Interviewer: The target is adenylosuccinate synthetase from Gammaproteobacteria, possibly just one domain of it: GNGVVLSPAALIEEMGILEAEGVPVKERLRISPNCPLILPNHIALDQARAKKRGNAKIGTTGRGIGPAYEDKVARRAVRVADLVRGGAALEEKLAEMLELHNFQLTQF

The starting design is an 89-residue minibinder: GIRISMTIEILEIGDVTILLVNFEIRDGDRLWQALLVVRRDQPDERERRARASDGRTARVTVRRLDDRTFRATAELDGVRRTADVTLPR

Modelled complex:
Amino acid sequence: GNGVVLSPAALIEEMGILEAEGVPVKERLRISPNCPLILPNHIALDQARAKKRGNAKIGTTGRGIGPAYEDKVARRAVRVADLVRGGAALEEKLAEMLELHNFQLTQF
Amino acid sequence: GIRISMTIEILEIGDVTILLVNFEIRDGDRLWQALLVVRRDQPDERERRARASDGRTARVTVRRLDDRTFRATAELDGVRRTADVTLPR
């Protein structure tokens, strides 16, 4: 649904497990083109923010869901459809998002 | 010192094969990232410049070597890392 963000790394790992078990994942898996993606910069941001909040929060998974959701509500999310389309439009979205997130990462 | 790490993930969405190439660039406590997204059926080379808050700019590229093989390269301040990935048939 629209409230779900997709982790490509977790999805790839799970698909590999299922394929090793003989499940025809490609034929049975459907991914919404509107699904926002969790990208490595979201994970790094999540982990950096958890560290800054103090030791009581060390151990949170840091999966990047929060930062990815922030990008969704701020209308800068990179979505599955963006990856499929590619091209200059995708490059502009990535550049804008990474410029912001890299600035934030250097503040920790 | 400068450390560059690369992670390459291959996504198959419908009939489209996509490489997600993440470059993590670290110099001491400073960390910044670049991401290149390349479709298997797209042009031979993609380049991005990843700017750090200290003004330094890393150059990252993904270049197609053949129908299935791609070369990822990142360079900052003379430090260069390269990795090749070959897609399944």

What does the site look like?

Designer: It is mostly helical, with some loops. The binder's strands lay hydrophobic side chains against the target's Pro8, Leu39, Leu83 and Leu94, while binder Arg48 forms a salt bridge with target Glu91. Every structure and outcome here is a computed prediction, untested by experiment.

Interviewer: Do asparagine 22 to methionine, tryptophan 32 to tyrosine and glutamine 33 to leucine together strengthen binding?

Designer: No, predicted binding stays about the same, so the baseline stands. Met22 extends from the target's Pro40 to Asn41 and Ala44. Leu33 gives up a hydrogen bond to target Asn41 but adds hydrophobic packing, while Tyr32 only grazes target Asn102, where tryptophan packs. Gains and losses may cancel.

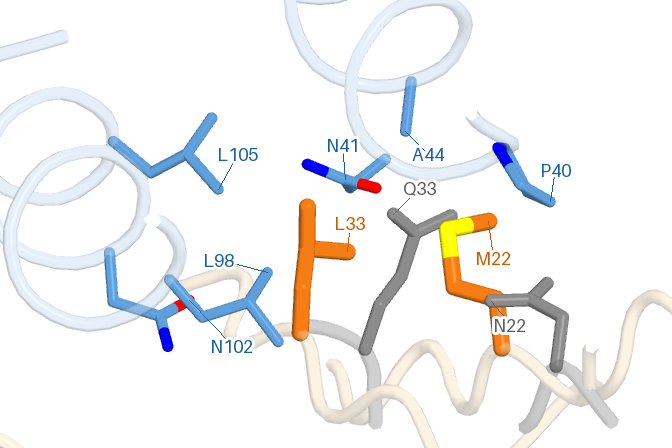
Glutamine 33 to leucine and asparagine 22 to methionine near target Pro40, Asn41 and Leu105, with old side chains gray, new ones orange and target residues blue. Dashes in these pictures mark polar contacts in a single prediction; the text goes by what most predictions agree on, which may be fewer bonds.

Interviewer: My colleague thinks serine 53 to histidine binds more poorly than the baseline. Is that true?

Designer: No, predicted binding is comparable, and serine stays. This loop position loses its hydrogen bond to target Thr106 but still rests against it, which suggests the bond contributes little.

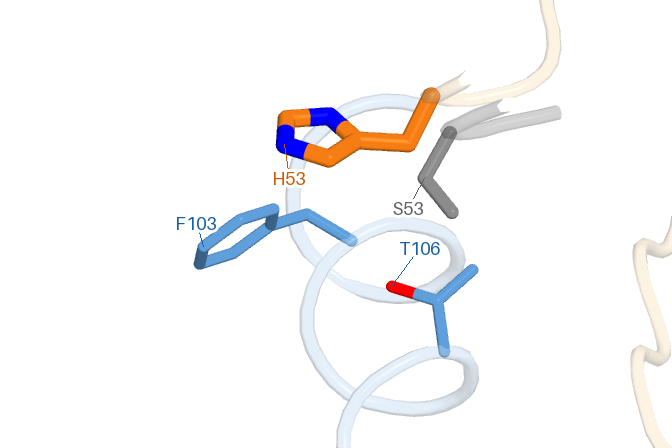
Serine 53 to histidine beside target Phe103 and Thr106.

Interviewer: Tell me what leucine 35 to asparagine does to affinity.

Designer: It lowers predicted affinity and is dropped. Leu35, on the third strand, lies against target Leu39, whereas the variant cannot be placed reliably on the target. A polar amide is probably a poor partner for that hydrophobic surface.

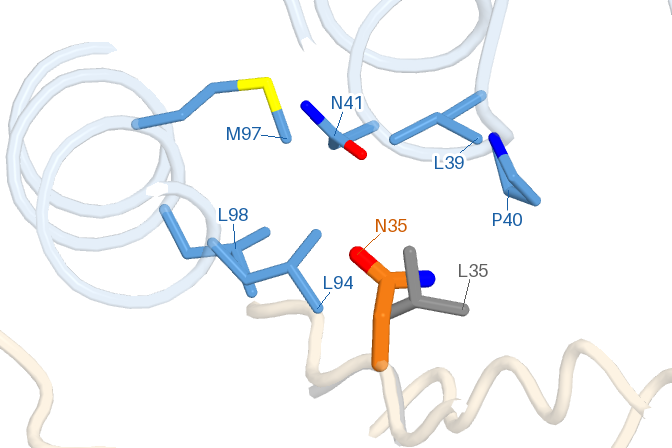
Leucine 35 to asparagine near target Leu39, Leu94 and Leu98.

Interviewer: Is the binder improved by asparagine 22 to leucine?

Designer: It appears so in the prediction, and this becomes the baseline. On the second strand, Asn22 touches target Pro40, and leucine reaches Asn41 too. Binder Glu9 and Leu20 also settle onto Pro40, and binder Leu31 meets target Leu105, though some packing around target Pro8 is lost. Leucine plausibly suits proline's nonpolar ring better than an amide does.

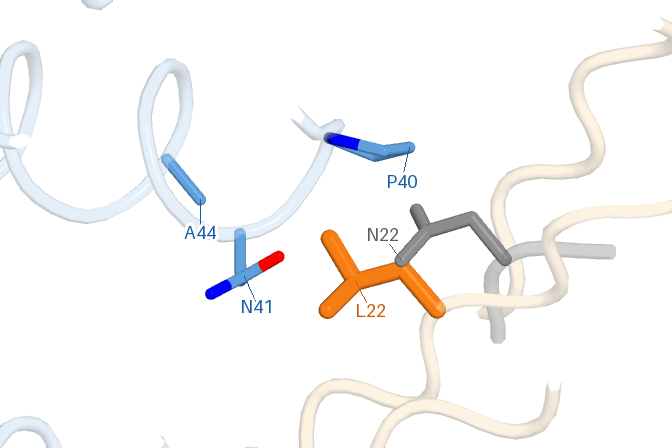
Asparagine 22 to leucine beside target Pro40, Asn41 and Ala44.

Interviewer: Does glutamate 9 to isoleucine strengthen binding?

Designer: No, predicted binding gets weaker, so glutamate stays. Both side chains pack against target Pro40 from the first strand, but binder Leu20 loses its contact with that proline. Isoleucine may disturb the local fit, although the contacts explain little here.

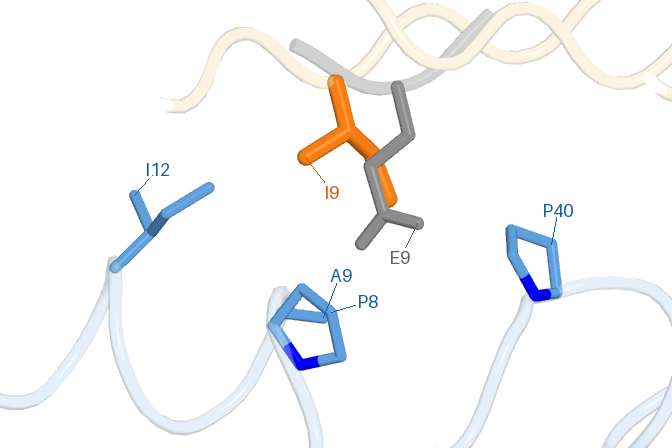
Glutamate 9 to isoleucine near target Pro8, Ala9 and Pro40.

Interviewer: Is my colleague right that leucine 11 to phenylalanine weakens binding?

Designer: No, it is predicted to bind comparably, and the baseline holds. The larger ring keeps leucine's contact with target Pro8 and reaches Leu37 and Leu83. There seems to be room for it, but the extra packing brings no clear gain.

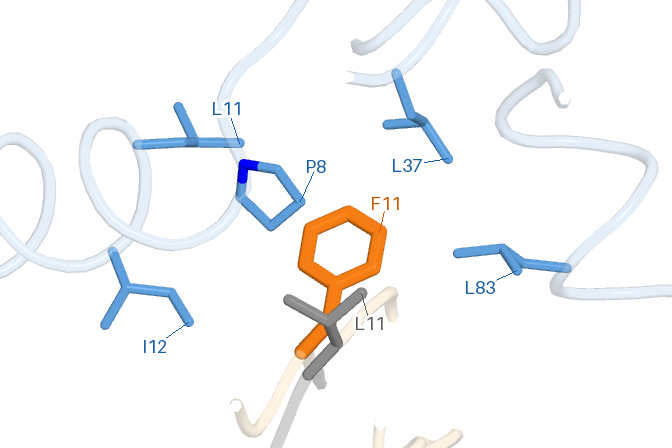
Leucine 11 to phenylalanine near target Pro8, Leu37 and Leu83.

Interviewer: What does valine 16 to arginine do to affinity?

Designer: It leaves predicted affinity about unchanged and is not adopted. Val16 has no lasting contact, while the longer arginine reaches target Val84, and binder Arg39 gains a hydrogen bond to the backbone of target Arg85. These contacts may be too peripheral to matter alone.

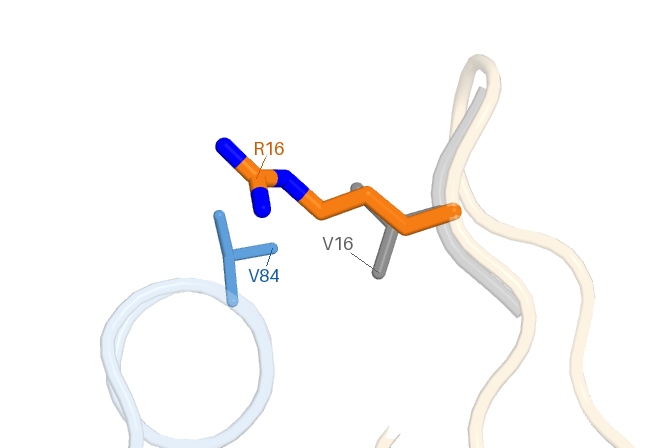
Valine 16 to arginine beside target Val84.

Interviewer: Is the binder improved by leucine 31 to tryptophan, glutamine 33 to arginine and arginine 48 to glutamine?

Designer: It appears not; predicted binding worsens sharply, and all are discarded. In the baseline, Leu31 and Gln33 lie against target Leu105, and Arg48 pairs with target Glu91. The variant has no dependable bound arrangement. Crowding near Leu105 or loss of the salt bridge could be responsible, but the effects cannot be separated.

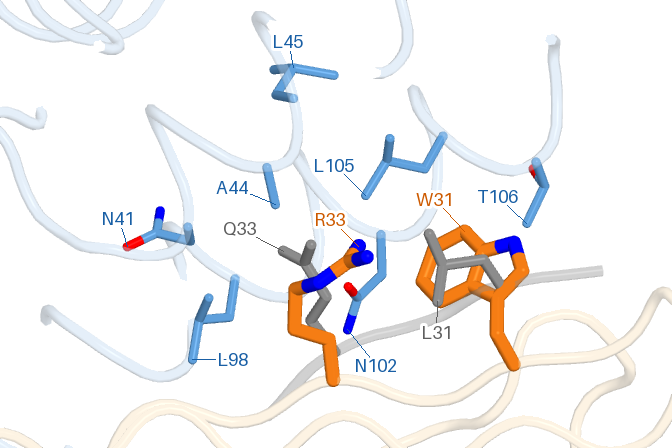
Glutamine 33 to arginine and leucine 31 to tryptophan near target Asn102, Leu105 and Thr106.

Interviewer: Does leucine 35 to isoleucine strengthen binding?

Designer: No, it is modelled as weaker, so leucine stays. Isoleucine packs against the target's Leu94 and Leu98 instead of Leu39. Since asparagine also does worse, this position seems to need leucine's shape as well as its hydrophobicity.

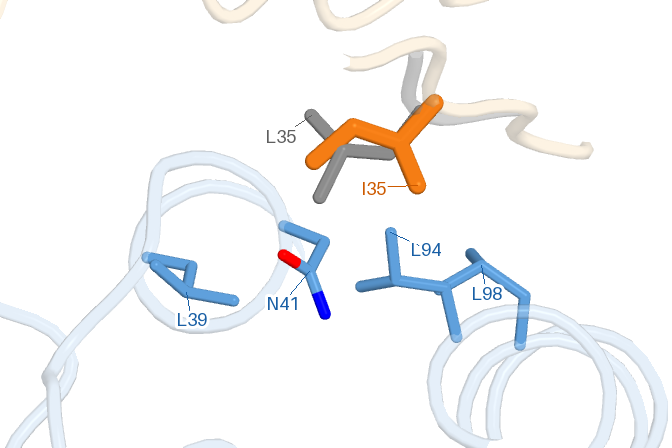
Leucine 35 to isoleucine among target Leu39, Leu94 and Leu98.

Interviewer: My colleague expects glutamine 33 to asparagine to bind more poorly. What is your opinion?

Designer: It is predicted to bind more strongly and becomes the baseline. The shorter residue keeps the backbone hydrogen bond to target Asn102 but no longer packs against Leu105. Binder Leu35 gains contact with target Pro40, while binder Ser53 loses its packing on target Thr106. Perhaps a smaller side chain lets the strand seat better.

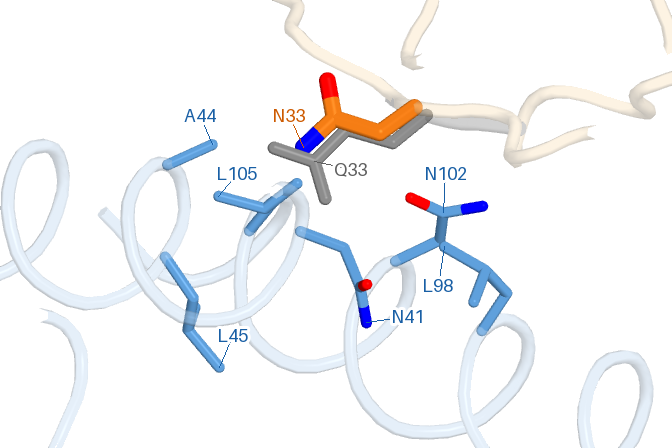
Glutamine 33 to asparagine near target Asn41, Asn102 and Leu105.

Interviewer: Tell me what leucine 11 to phenylalanine, glycine 14 to proline and valine 16 to arginine do together.

Designer: They raise predicted affinity, and all enter the baseline. Leu11 touches the target's Pro8 and Ile12, whereas Phe11 sits among Leu6, Pro8, Leu37, Val80 and Leu83. Pro14 and Arg16 only brush the target, where their predecessors make no steady contact. Binder Ile13 moves from the target's Val80 and Val84 to Ile31, and binder Leu20 gains target Leu39.

Proline may stiffen its loop and help the ring settle. Phe11 and Arg16 are each neutral on the earlier baseline, but Pro14 is never tried alone, so no single substitution earns the credit.

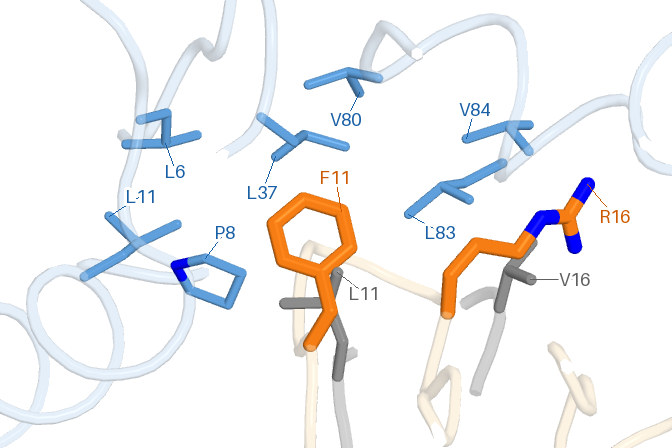
Leucine 11 to phenylalanine and valine 16 to arginine near target Leu6, Pro8, Leu37, Leu83 and Val84.

Interviewer: Is the binder improved by isoleucine 13 to threonine?

Designer: It appears not; predicted binding falls steeply, so isoleucine stays. Ile13 packs against target Ile31, while the smaller, more polar threonine holds no steady contact. Binder Leu20 also loses target Leu39. That suggests Ile13 is a hydrophobic anchor for the first strand.

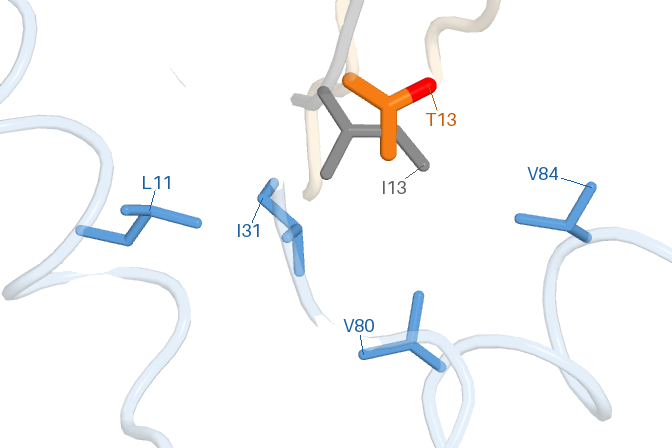
Isoleucine 13 to threonine near target Leu11, Ile31 and Val80.

Interviewer: Do leucine 31 to proline, threonine 73 to serine and leucine 87 to phenylalanine strengthen binding?

Designer: No, computed binding gets much weaker, and none is kept. Leu31 packs against target Leu105, which proline only skims. Proline also lacks the backbone NH used in strand pairing, making it a plausible culprit. Binder positions 73 and 87 have no steady target contact before or after, but could affect the fold.

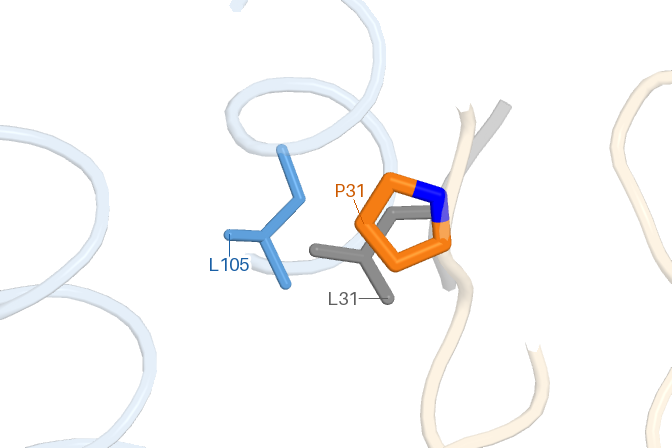
Leucine 31 to proline beside target Leu105.

Interviewer: My colleague thinks glutamate 12 to aspartate, asparagine 33 to isoleucine and arginine 39 to glutamine together weaken binding. Is that so?

Designer: Yes, the prediction is far worse, so the baseline stands. Glu12 makes only glancing contacts, while Asp12 sits near target Glu19, a like charge. Ile33 keeps the backbone bond and adds packing on the target's Asn41, Ala44 and Leu105. Gln39 replaces arginine's faint contacts with packing on target Gly86 and a hydrogen bond to the backbone of target Gly87.

The binder shifts, and its Phe11, Ile13 and Leu20 lose the target's Leu37, Ile31 and Leu39, respectively. Repulsion or added bulk may drive this, but neither is isolated.

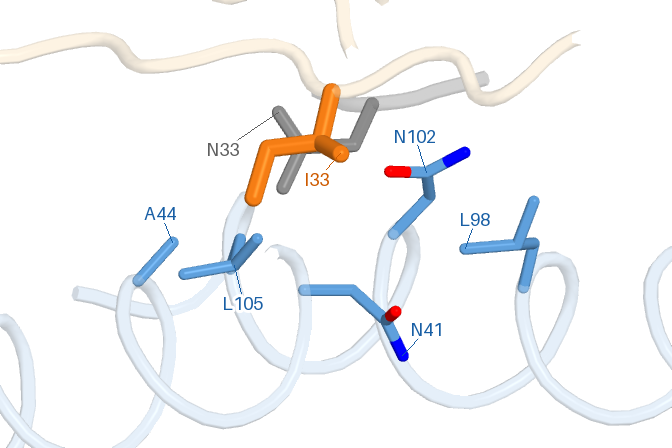
Asparagine 33 to isoleucine near target Asn41, Ala44, Asn102 and Leu105.

Interviewer: What does leucine 20 to arginine do to affinity?

Designer: It greatly lowers predicted affinity and is dropped. Leu20 nestles among the target's Leu39, Pro40 and Leu83, and with arginine no convincing complex emerges. Burying a long, charged side chain among nonpolar ones is probably too costly.

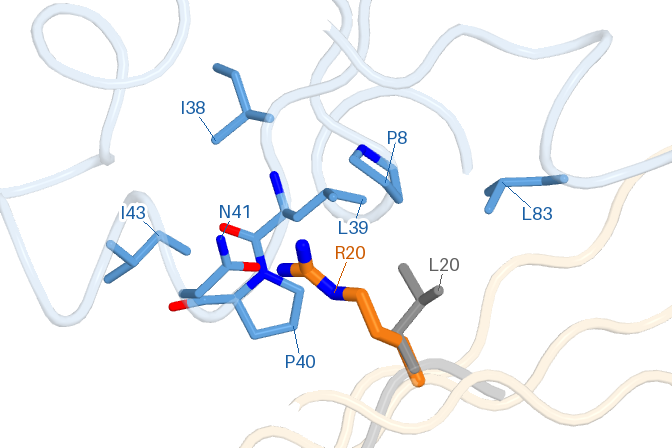
Leucine 20 to arginine, laid onto the earlier design's pose, near target Leu39, Pro40 and Leu83.

Interviewer: Is the binder improved by glutamate 9 to leucine?

Designer: It appears not; predicted binding is much worse, and glutamate remains. Glu9 lies against the target's Pro8 and Pro40, while the variant's placement is uncertain. Both hydrophobic replacements do worse, so perhaps glutamate's carbons pack while its charged tip favors water. No salt bridge explains the preference.

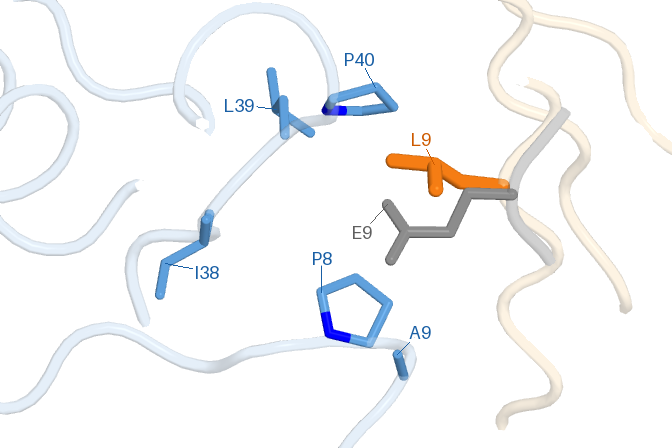
Glutamate 9 to leucine, laid onto the earlier design's pose, near target Pro8, Ala9 and Pro40.

Interviewer: Which design is best overall?

Designer: The one carrying Phe11, Pro14, Arg16, Leu22 and Asn33. It is predicted to bind far better than the start, with a confidently modelled interface.

Its sequence is: GIRISMTIEIFEIPDRTILLVLFEIRDGDRLWNALLVVRRDQPDERERRARASDGRTARVTVRRLDDRTFRATAELDGVRRTADVTLPR

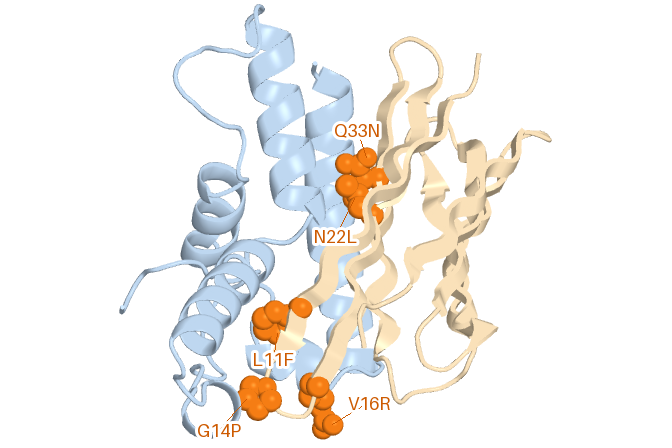
The whole final complex, with the target pale blue, the binder pale orange and side chains that differ from the start as orange spheres.

Interviewer: What does this target want from a binder?

Designer: The predictions favor well-fitted hydrophobic side chains on the strands: leucines at binder positions 20, 22 and 35 around the target's Leu39 and Pro40, and isoleucine at 13 against target Ile31. Binder Val37 covers the target's Leu83, Leu90 and Leu94, and binder Leu31 meets target Leu105, though neither is tested alone. Phenylalanine at 11 is favored in company with Pro14 and Arg16.

Polar residues have their places too. The predictions prefer glutamate at binder position 9 and a compact asparagine at 33, whose backbone bonds to target Asn102. Binder Arg46 and Arg48 pair with target Glu91, although their separate value is unknown.

They disfavor the polar or charged replacements at 13, 20 and 35, isoleucine at 35, and isoleucine or leucine at 9. Proline in the third strand and an acid close to target Glu19 are suspect, on weaker evidence. Extra contacts alone are no guarantee of better predicted binding.